The target is the urease accessory protein UreE from Cyanobacteriota.

Target sequence: MLTFTQRQPPNADAIVNITLSLTAEERTRSRHKFILADGQEVFLRLARGTVLHDSDILTNETESIYMRIIAKPEPVLTVLAEIPLLLRAAYHLGNRHVPVEITSTYLRLSPDAVLAAMLIQLGLEIKEEILPFQPELGAYGNHSHA

Starting binder: SEDEEIEREFEAMLKELDPEERESFRFAYRAFKKIAREEPEAAKLMRRVFREIMKEFLERVRRARQ

Computed backbone of the complex, before any changes:
């Protein structure tokens, strides 16, 4: 079983032996076992609280195997509005302590029927999509059962 | 500056909130700052909107205490 203990800065010259495609929630699991597409088991043993991002490179203790993290496309709600209403949406979503991806043109969050209804009631346009999800750092830190 | 004034108003507002409310507003403030940085032409409008959000939330908190 391969054990990855180190995260390194992005390195275009690194020879990447394997890739691991993870959802945003899975990327918060700093000490966890994952199964690769070929059935091979890999274990992450990173510092607790480490949150992985797309294109992060991990390596084992001996630095002999390199793994790239890929943000796995997953179901998301995309919230579209002009900036004033978009900021109000971000405020209301913050009150619910959910991970939110924040930009000047859209917000994204995991599908949630109650939150979708709230956003529609606020006058926001929402779309269901399957895309990489990259919520703001720290949003998962407020999650009570992570 | 106006950004310093908003930050002072934000910190003063936080003192009236319980810890969970403070966390929610810190998230909203971080979102405001990120969007304002990315869209400097809209920053004046966004400052106004954020102040409206702060005022609206404080009014709701104060009503709930009554």
């Amino acid at each position: 079983m391969l054990t990855f203990t180190q995260r390194q800065p992005p390195n275009a010259d690194a020879i990447v032996n394997i890739t691991l495609s993870l959802t945003a929630e899975e990327r918060t699991r700093s000490r966890h076992k994952f199964i690769l597409a070929d059935g091979q088991e890999v274990f992450l043993r990173l510092a607790r609280g480490t949150v992985l991002h797309d294109s992060d490179i991990l390596t084992n203790e001996t630095e002999s195997i390199y793994m790239r993290i890929i943000a796995k496309p997953e179901p998301v709600l995309t919230v579209l509005a002009e900036i004033p209403l978009l900021l109000r949406a971000a405020y209301h979503l913050g009150n619910r302590h959910v991970p939110v991806e924040i930009t000047s043109t859209y917000l994204r969050l995991s599908p949630d029927a109650v939150l979708a209804a709230m956003l529609i009631q606020l006058g926001l346009e929402i779309k269901e999509e399957i895309l990489p999800f990259q919520p703001e750092l720290g949003a998962y830190g407020n999650h009570s059962h992570a | 500056s106006e950004d310093e004034e908003i930050e002072r108003e934000f910190e003063a507002m936080l003192k009236e909130l319980d810890p969970e409310e403070r966390e929610s507003f810190r998230f909203a403030y971080r979102a405001f700052k990120k969007i304002a940085r990315e869209e400097p032409e809209a920053a004046k409008l966004m400052r106004r909107v954020f102040r409206e959000i702060m005022k609206e939330f404080l009014e709701r908190v104060r009503r709930a205490r009554q």

All structures and mutation effects described here were computed predictions, not measurements.

## Candidate 1: position 57

With histidine in place of Phe57, the binder was predicted to grip the target far better. In the binder's third helix, phenylalanine had rested against target Tyr91. Histidine kept that contact and added a hydrogen bond to the tyrosine, suggesting that a ring with polar atoms suits this partner. The mutation entered the parent sequence, the best design so far and the basis for the next candidate.

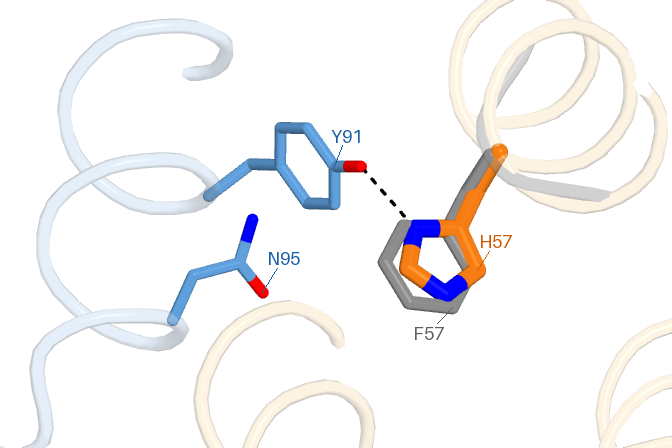
Histidine (orange) in place of binder Phe57 (gray), with target Tyr91 and Asn95 in blue. The close-ups each come from a single predicted structure, whose polar contacts are dashed; the text follows the consensus of the predictions, so the two can differ.

## Candidate 2: position 35

With methionine in place of Ile35, predicted binding rose. This second-helix position kept target Ile102 and Ser104 as partners and exchanged Ile83 for Leu86 and Leu87, while binder Phe50 lost its contact with Leu87. The longer, unbranched side chain may reach these hydrophobic leucines more easily. Met35 was carried forward.

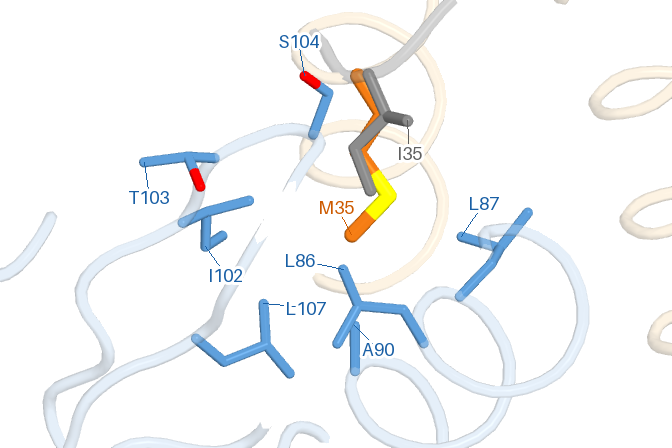
Methionine in place of Ile35, with target Leu86, Leu87, Ile102 and Ser104.

## Candidate 3: positions 24 and 46

Threonine in place of Ser24 and leucine in place of Met46 seemed to leave predicted affinity higher. In the second helix, Thr24 gave up serine's hydrogen bond to the backbone of target Gly94 and lay against Asn95. In the third, Leu46 kept target Ile83 and also reached Leu87, although binder Met35 lost target Ile102. The added hydrophobic contact may have helped, but neither mutation was tested alone. Both were kept.

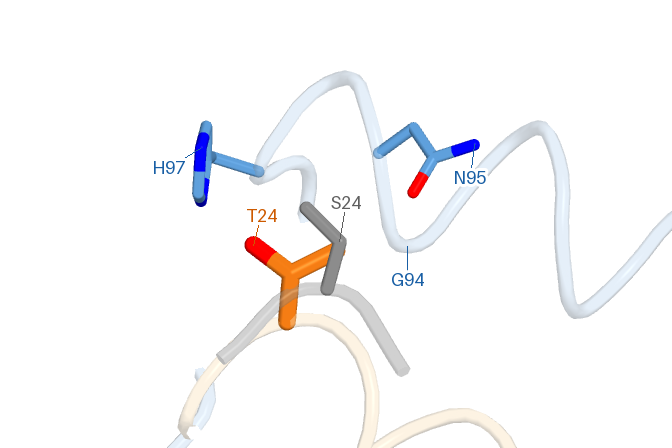
Threonine in place of Ser24, with target Gly94, Asn95 and His97.

## Candidate 4: positions 46 and 53

Against the parent sequence, isoleucine in place of Leu46 with methionine in place of Ile53 lost heavily on predicted binding. Ile46 touched target Ile83 but no longer Leu87, whereas Met53 retained target Leu87, Arg88 and Tyr91. Binder Glu38 gained packing against target Ser104. Either new side chain may have fitted the target's helix less well, and neither was kept.

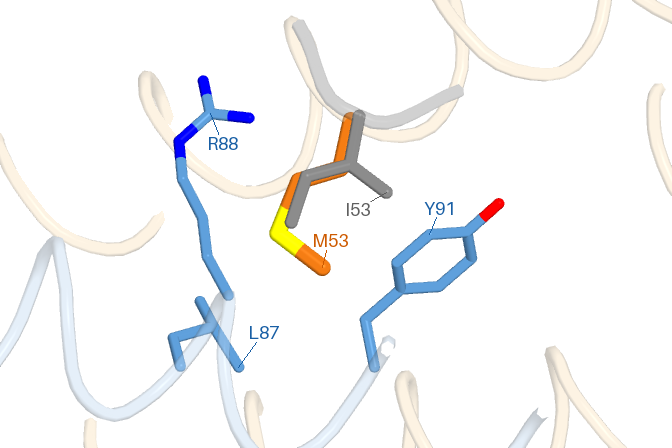
Methionine in place of Ile53, with target Leu87, Arg88 and Tyr91.

## Candidate 5: positions 27 and 57

With threonine in place of Phe27 and leucine in place of His57, the modelled grip was far worse. Phe27, in the second helix, had spanned target Ala90, Gly94, Val100 and Ile102, whereas the small threonine reached only Gly94. Leu57 merely grazed target Tyr91 and could not hydrogen-bond to it. A new hydrogen bond from binder Arg60 to target Asn95 apparently could not offset these losses. The pair was dropped.

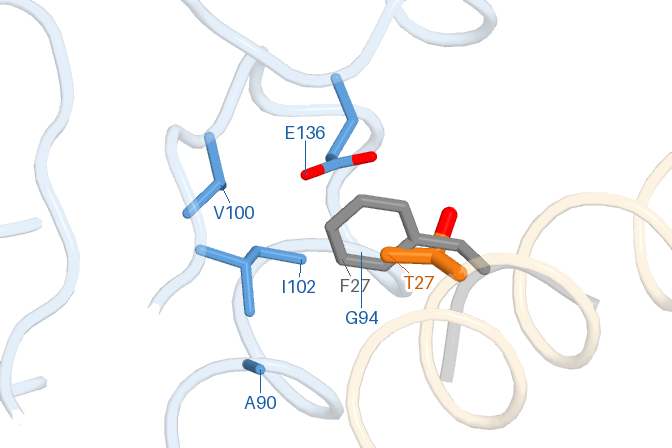
Threonine in place of Phe27, with target Ala90, Gly94, Val100 and Ile102.

## Candidate 6: position 60

With methionine in place of Arg60, computed binding stayed about level. The arginine, late in the third helix, had hydrogen-bonded to target Tyr91. Methionine found no lasting partner, while binder Met35 picked up target Ile83. The arginine's bond may have been dispensable because binder His57 already engaged that tyrosine. The parent sequence stood.

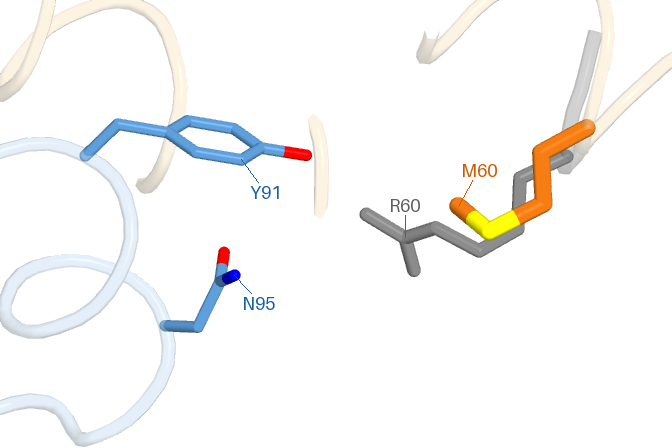
Methionine in place of Arg60, with target Tyr91 and Asn95.

## Candidate 7: positions 24 and 57

Asparagine in place of Thr24 and tyrosine in place of His57 appeared to leave predicted affinity lower. Asn24 traded contact with target Asn95 for a hydrogen bond to His97, and binder Met35 gained target Ile83. Tyr57 still leaned on target Tyr91 but lacked histidine's hydrogen bond, a plausible cause that the paired mutations left unproven. Neither was retained.

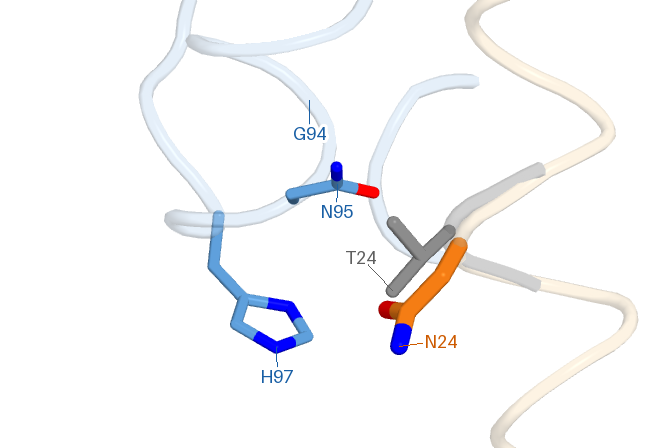
Asparagine in place of Thr24, with target Gly94, Asn95 and His97.

## Candidate 8: positions 38 and 57

Compared with the parent sequence, aspartate in place of Glu38 with asparagine in place of His57 lost by a wide margin on predicted binding. Glu38, in the second helix, had hydrogen-bonded to the backbone and side chain of target Ser104, which the shorter aspartate only touched. Asn57 kept a hydrogen bond to target Tyr91 without the ring's packing, and binder Arg60 lost its bond to that tyrosine. Shorter reach and a missing ring may both have mattered. The pair was discarded.

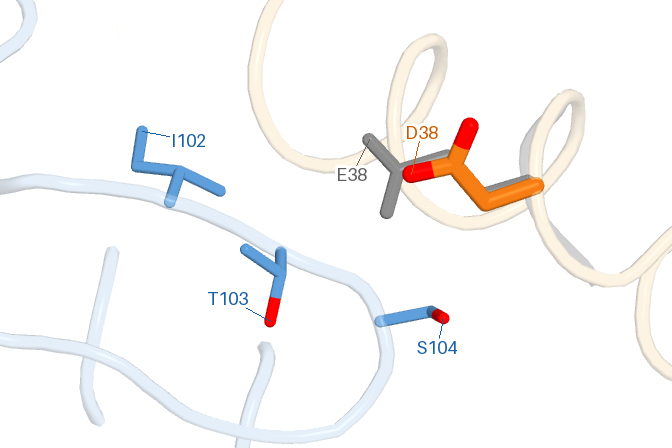
Aspartate in place of Glu38, with target Ile102, Thr103 and Ser104.

## Candidate 9: position 31

With leucine in place of Ala31, the binder was expected to hold the target far less well. The second-helix alanine had touched only target Ile102, and leucine added Leu86 and Leu87. Binder Arg30 gained a salt bridge to target Glu136, and binder Met35 and Phe50 gained target Ile83 and Leu87, respectively. However, binder Glu38 lost its bond to the backbone of target Ser104, and binder Leu46 lost target Leu87. The extra bulk may have unsettled a close fit, so added contacts need not mean improvement. Ala31 stayed.

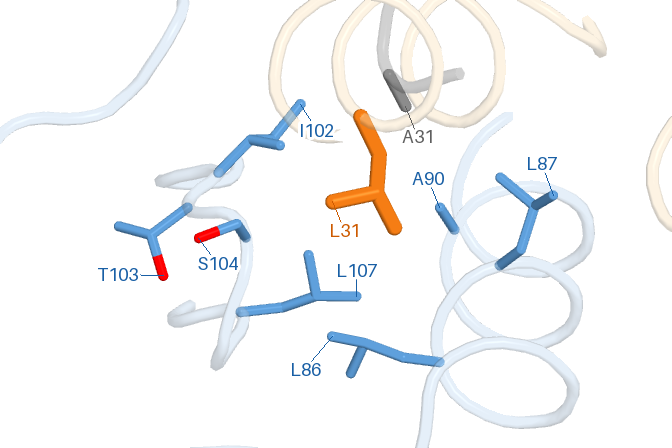
Leucine in place of Ala31, with target Leu86, Leu87, Ile102 and Ser104.

## Candidate 10: position 24

With methionine in place of Thr24, predicted binding held roughly steady. Methionine kept target Asn95 and extended to Gly94 and His97, while binder Phe50 gained target Leu87. Covering this fairly polar patch with a greasy side chain seemed to offer little, and the mutation was not adopted.

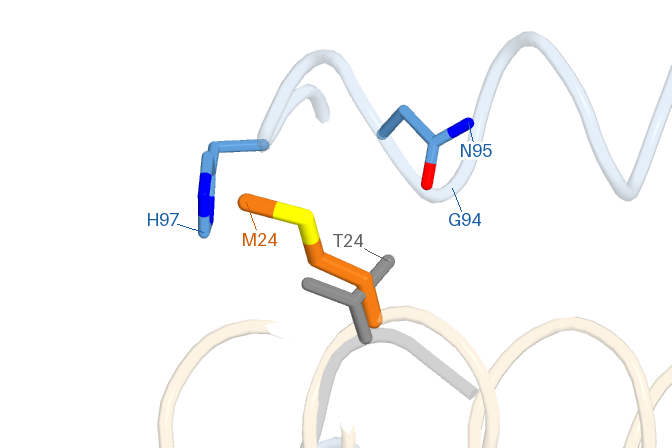
Methionine in place of Thr24, with target Gly94, Asn95 and His97.

## Candidate 11: positions 24 and 35

Glutamine in place of Thr24 and histidine in place of Met35 seemed to leave computed affinity much lower. The binder could not be placed reliably, so its new contacts were unknown. Thr24 had touched target Asn95, and Met35 had met target Leu86, Leu87 and Ser104. A rigid, polar ring may sit poorly beside those leucines, though glutamine could also have contributed. Both mutations were dropped.

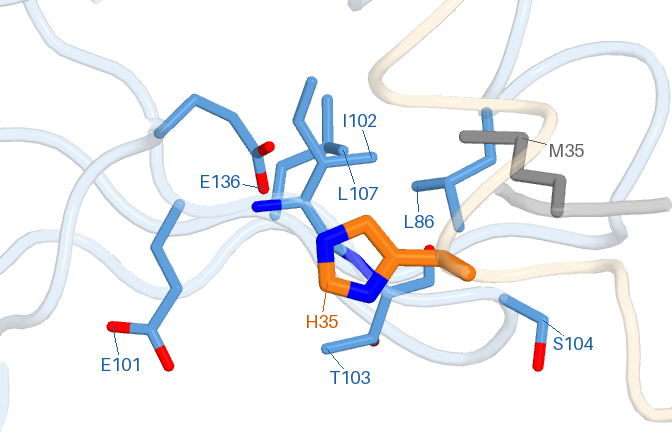
Histidine in place of Met35, laid onto the parent's pose, with target Leu86, Ile102 and Ser104.

## Candidate 12: positions 46 and 50

Against the parent sequence, lysine in place of Leu46 with tyrosine in place of Phe50 fell far behind on predicted binding. In the third helix, Leu46 had covered target Ile83 and Leu87, and Phe50 had brushed that same leucine. No dependable binding arrangement emerged for the candidate. Bringing a charge and a hydroxyl toward a hydrophobic surface may have been costly, and neither was kept.

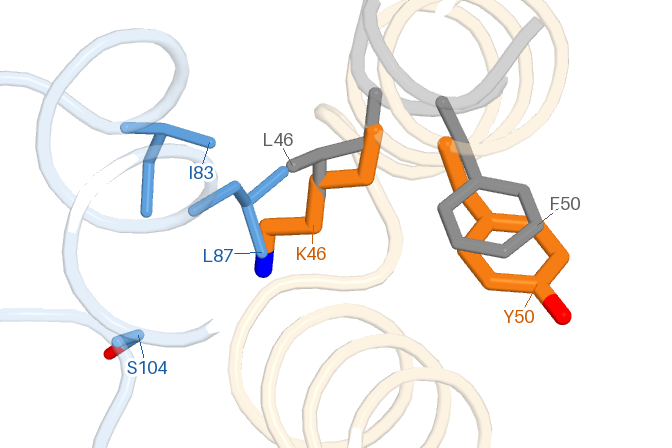
Lysine in place of Leu46 and tyrosine in place of Phe50, with target Ile83, Leu87 and Ser104.

## Candidate 13: positions 25 and 38

With tryptophan in place of Phe25 and arginine in place of Glu38, the predicted grip was much weaker. These second-helix residues had supplied packing against target Tyr91 and hydrogen bonds to target Ser104, respectively. The new complex was too uncertain to show whether the larger ring, the reversed charge or both were responsible. The parent sequence was unchanged.

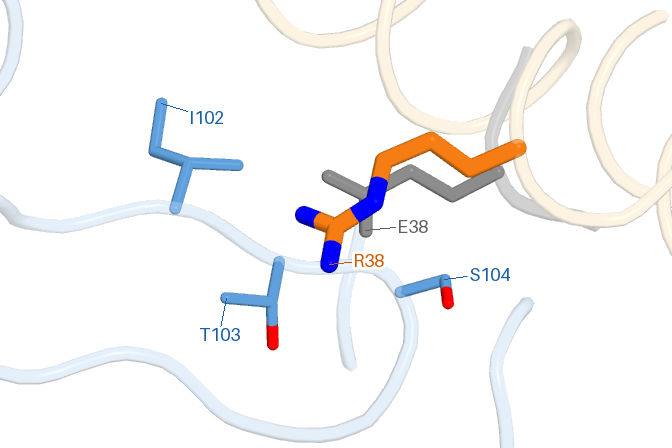
Arginine in place of Glu38, laid onto the parent's pose, with target Ile102, Thr103 and Ser104.

## Candidate 14: positions 24 and 25

With serine in place of Thr24 and methionine in place of Phe25, modelled binding rose. Serine, the starting residue, exchanged contact with target Asn95 for a hydrogen bond to the backbone of Gly94. Met25 lay against target Tyr91 as phenylalanine had, and binder Met35 gained target Ile83. The restored bond or a more pliable neighbor for the tyrosine could explain the gain. Both mutations joined the parent sequence.

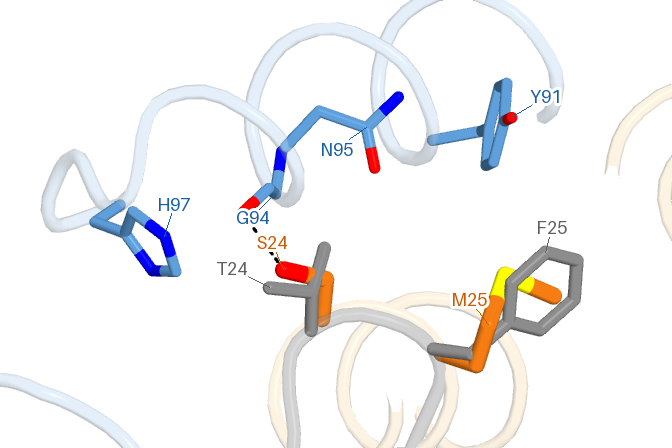
Serine in place of Thr24 and methionine in place of Phe25, with target Tyr91, Gly94, Asn95 and His97.

## Candidate 15: position 50

Arginine in place of Phe50 appeared to leave predicted affinity far lower, with no trustworthy placement of the binder. Phenylalanine had only skimmed target Leu87, so its contacts did not explain so large a fall. It may instead support the binder's own fold, or a charge may be unwelcome near that leucine. Phe50 was retained.

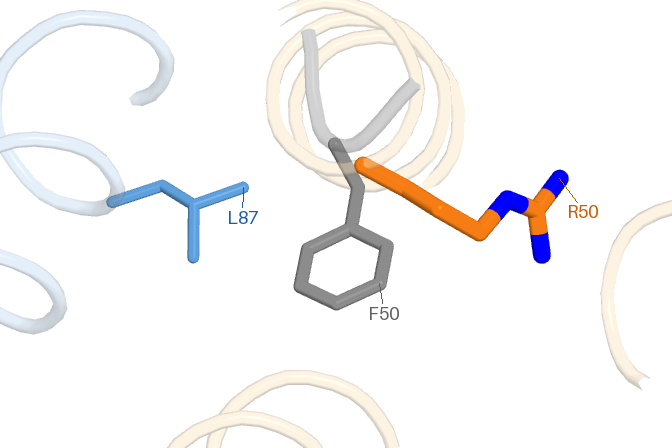
Arginine in place of Phe50, laid onto the parent's pose, with target Leu87.

## Candidate 16: position 45

Set against the parent sequence, serine in place of Leu45 roughly tied on predicted binding. The third-helix leucine had rested on target Pro84, which serine scarcely reached, suggesting that this contact contributed little. The mutation was not carried forward.

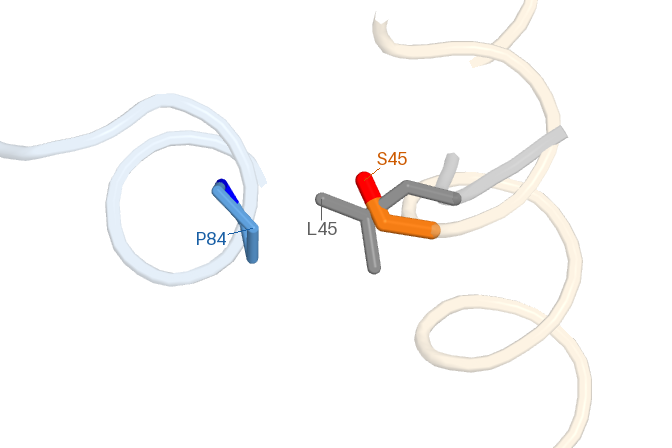
Serine in place of Leu45, with target Pro84.

## The resulting design

Candidate 14 was the best overall and was predicted to bind far better than the start. It carried methionine in place of both Phe25 and Ile35, leucine in place of Met46, and histidine in place of Phe57.

Final binder: SEDEEIEREFEAMLKELDPEERESMRFAYRAFKKMAREEPEAAKLLRRVFREIMKEHLERVRRARQ

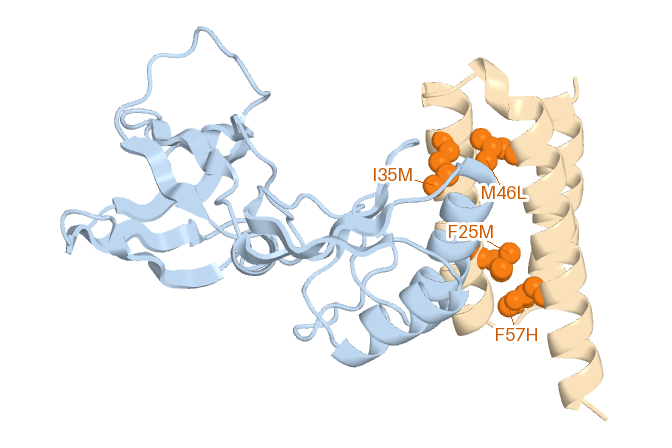
The final complex, with the target pale blue, the binder pale orange and side chains that differ from the start as orange spheres.

## What the predictions favored

The predictions favored hydrophobic side chains over target Ile83, Leu86, Leu87 and Ile102. The binder covered this surface with a flexible Met35 and a small Ala31, alongside Phe27, Phe32, Leu46, Val49 and Ile53. At target Tyr91, the clearest preference was for binder His57, which offered both a ring and a hydrogen bond, with binder Met25 and Ala28 touching the same tyrosine.

Polar contacts completed the favored design. Binder Ser24 bonded to the backbone of target Gly94, and binder Glu38 to target Ser104. Salt bridges joined binder Lys34 to target Glu136 and binder Glu52 and Glu56 to target Arg88, though these were never tested by mutation. Binder positions 45 and 60 tolerated the replacements tried.

The predictions argued most directly against bulk at binder position 31 and arginine at 50. On the weaker evidence of paired mutations, they also disfavored shrinking Phe27, putting polar or charged residues at 35 or 46, shortening Glu38 or reversing its charge, and giving up either the ring or the hydrogen bond at 57.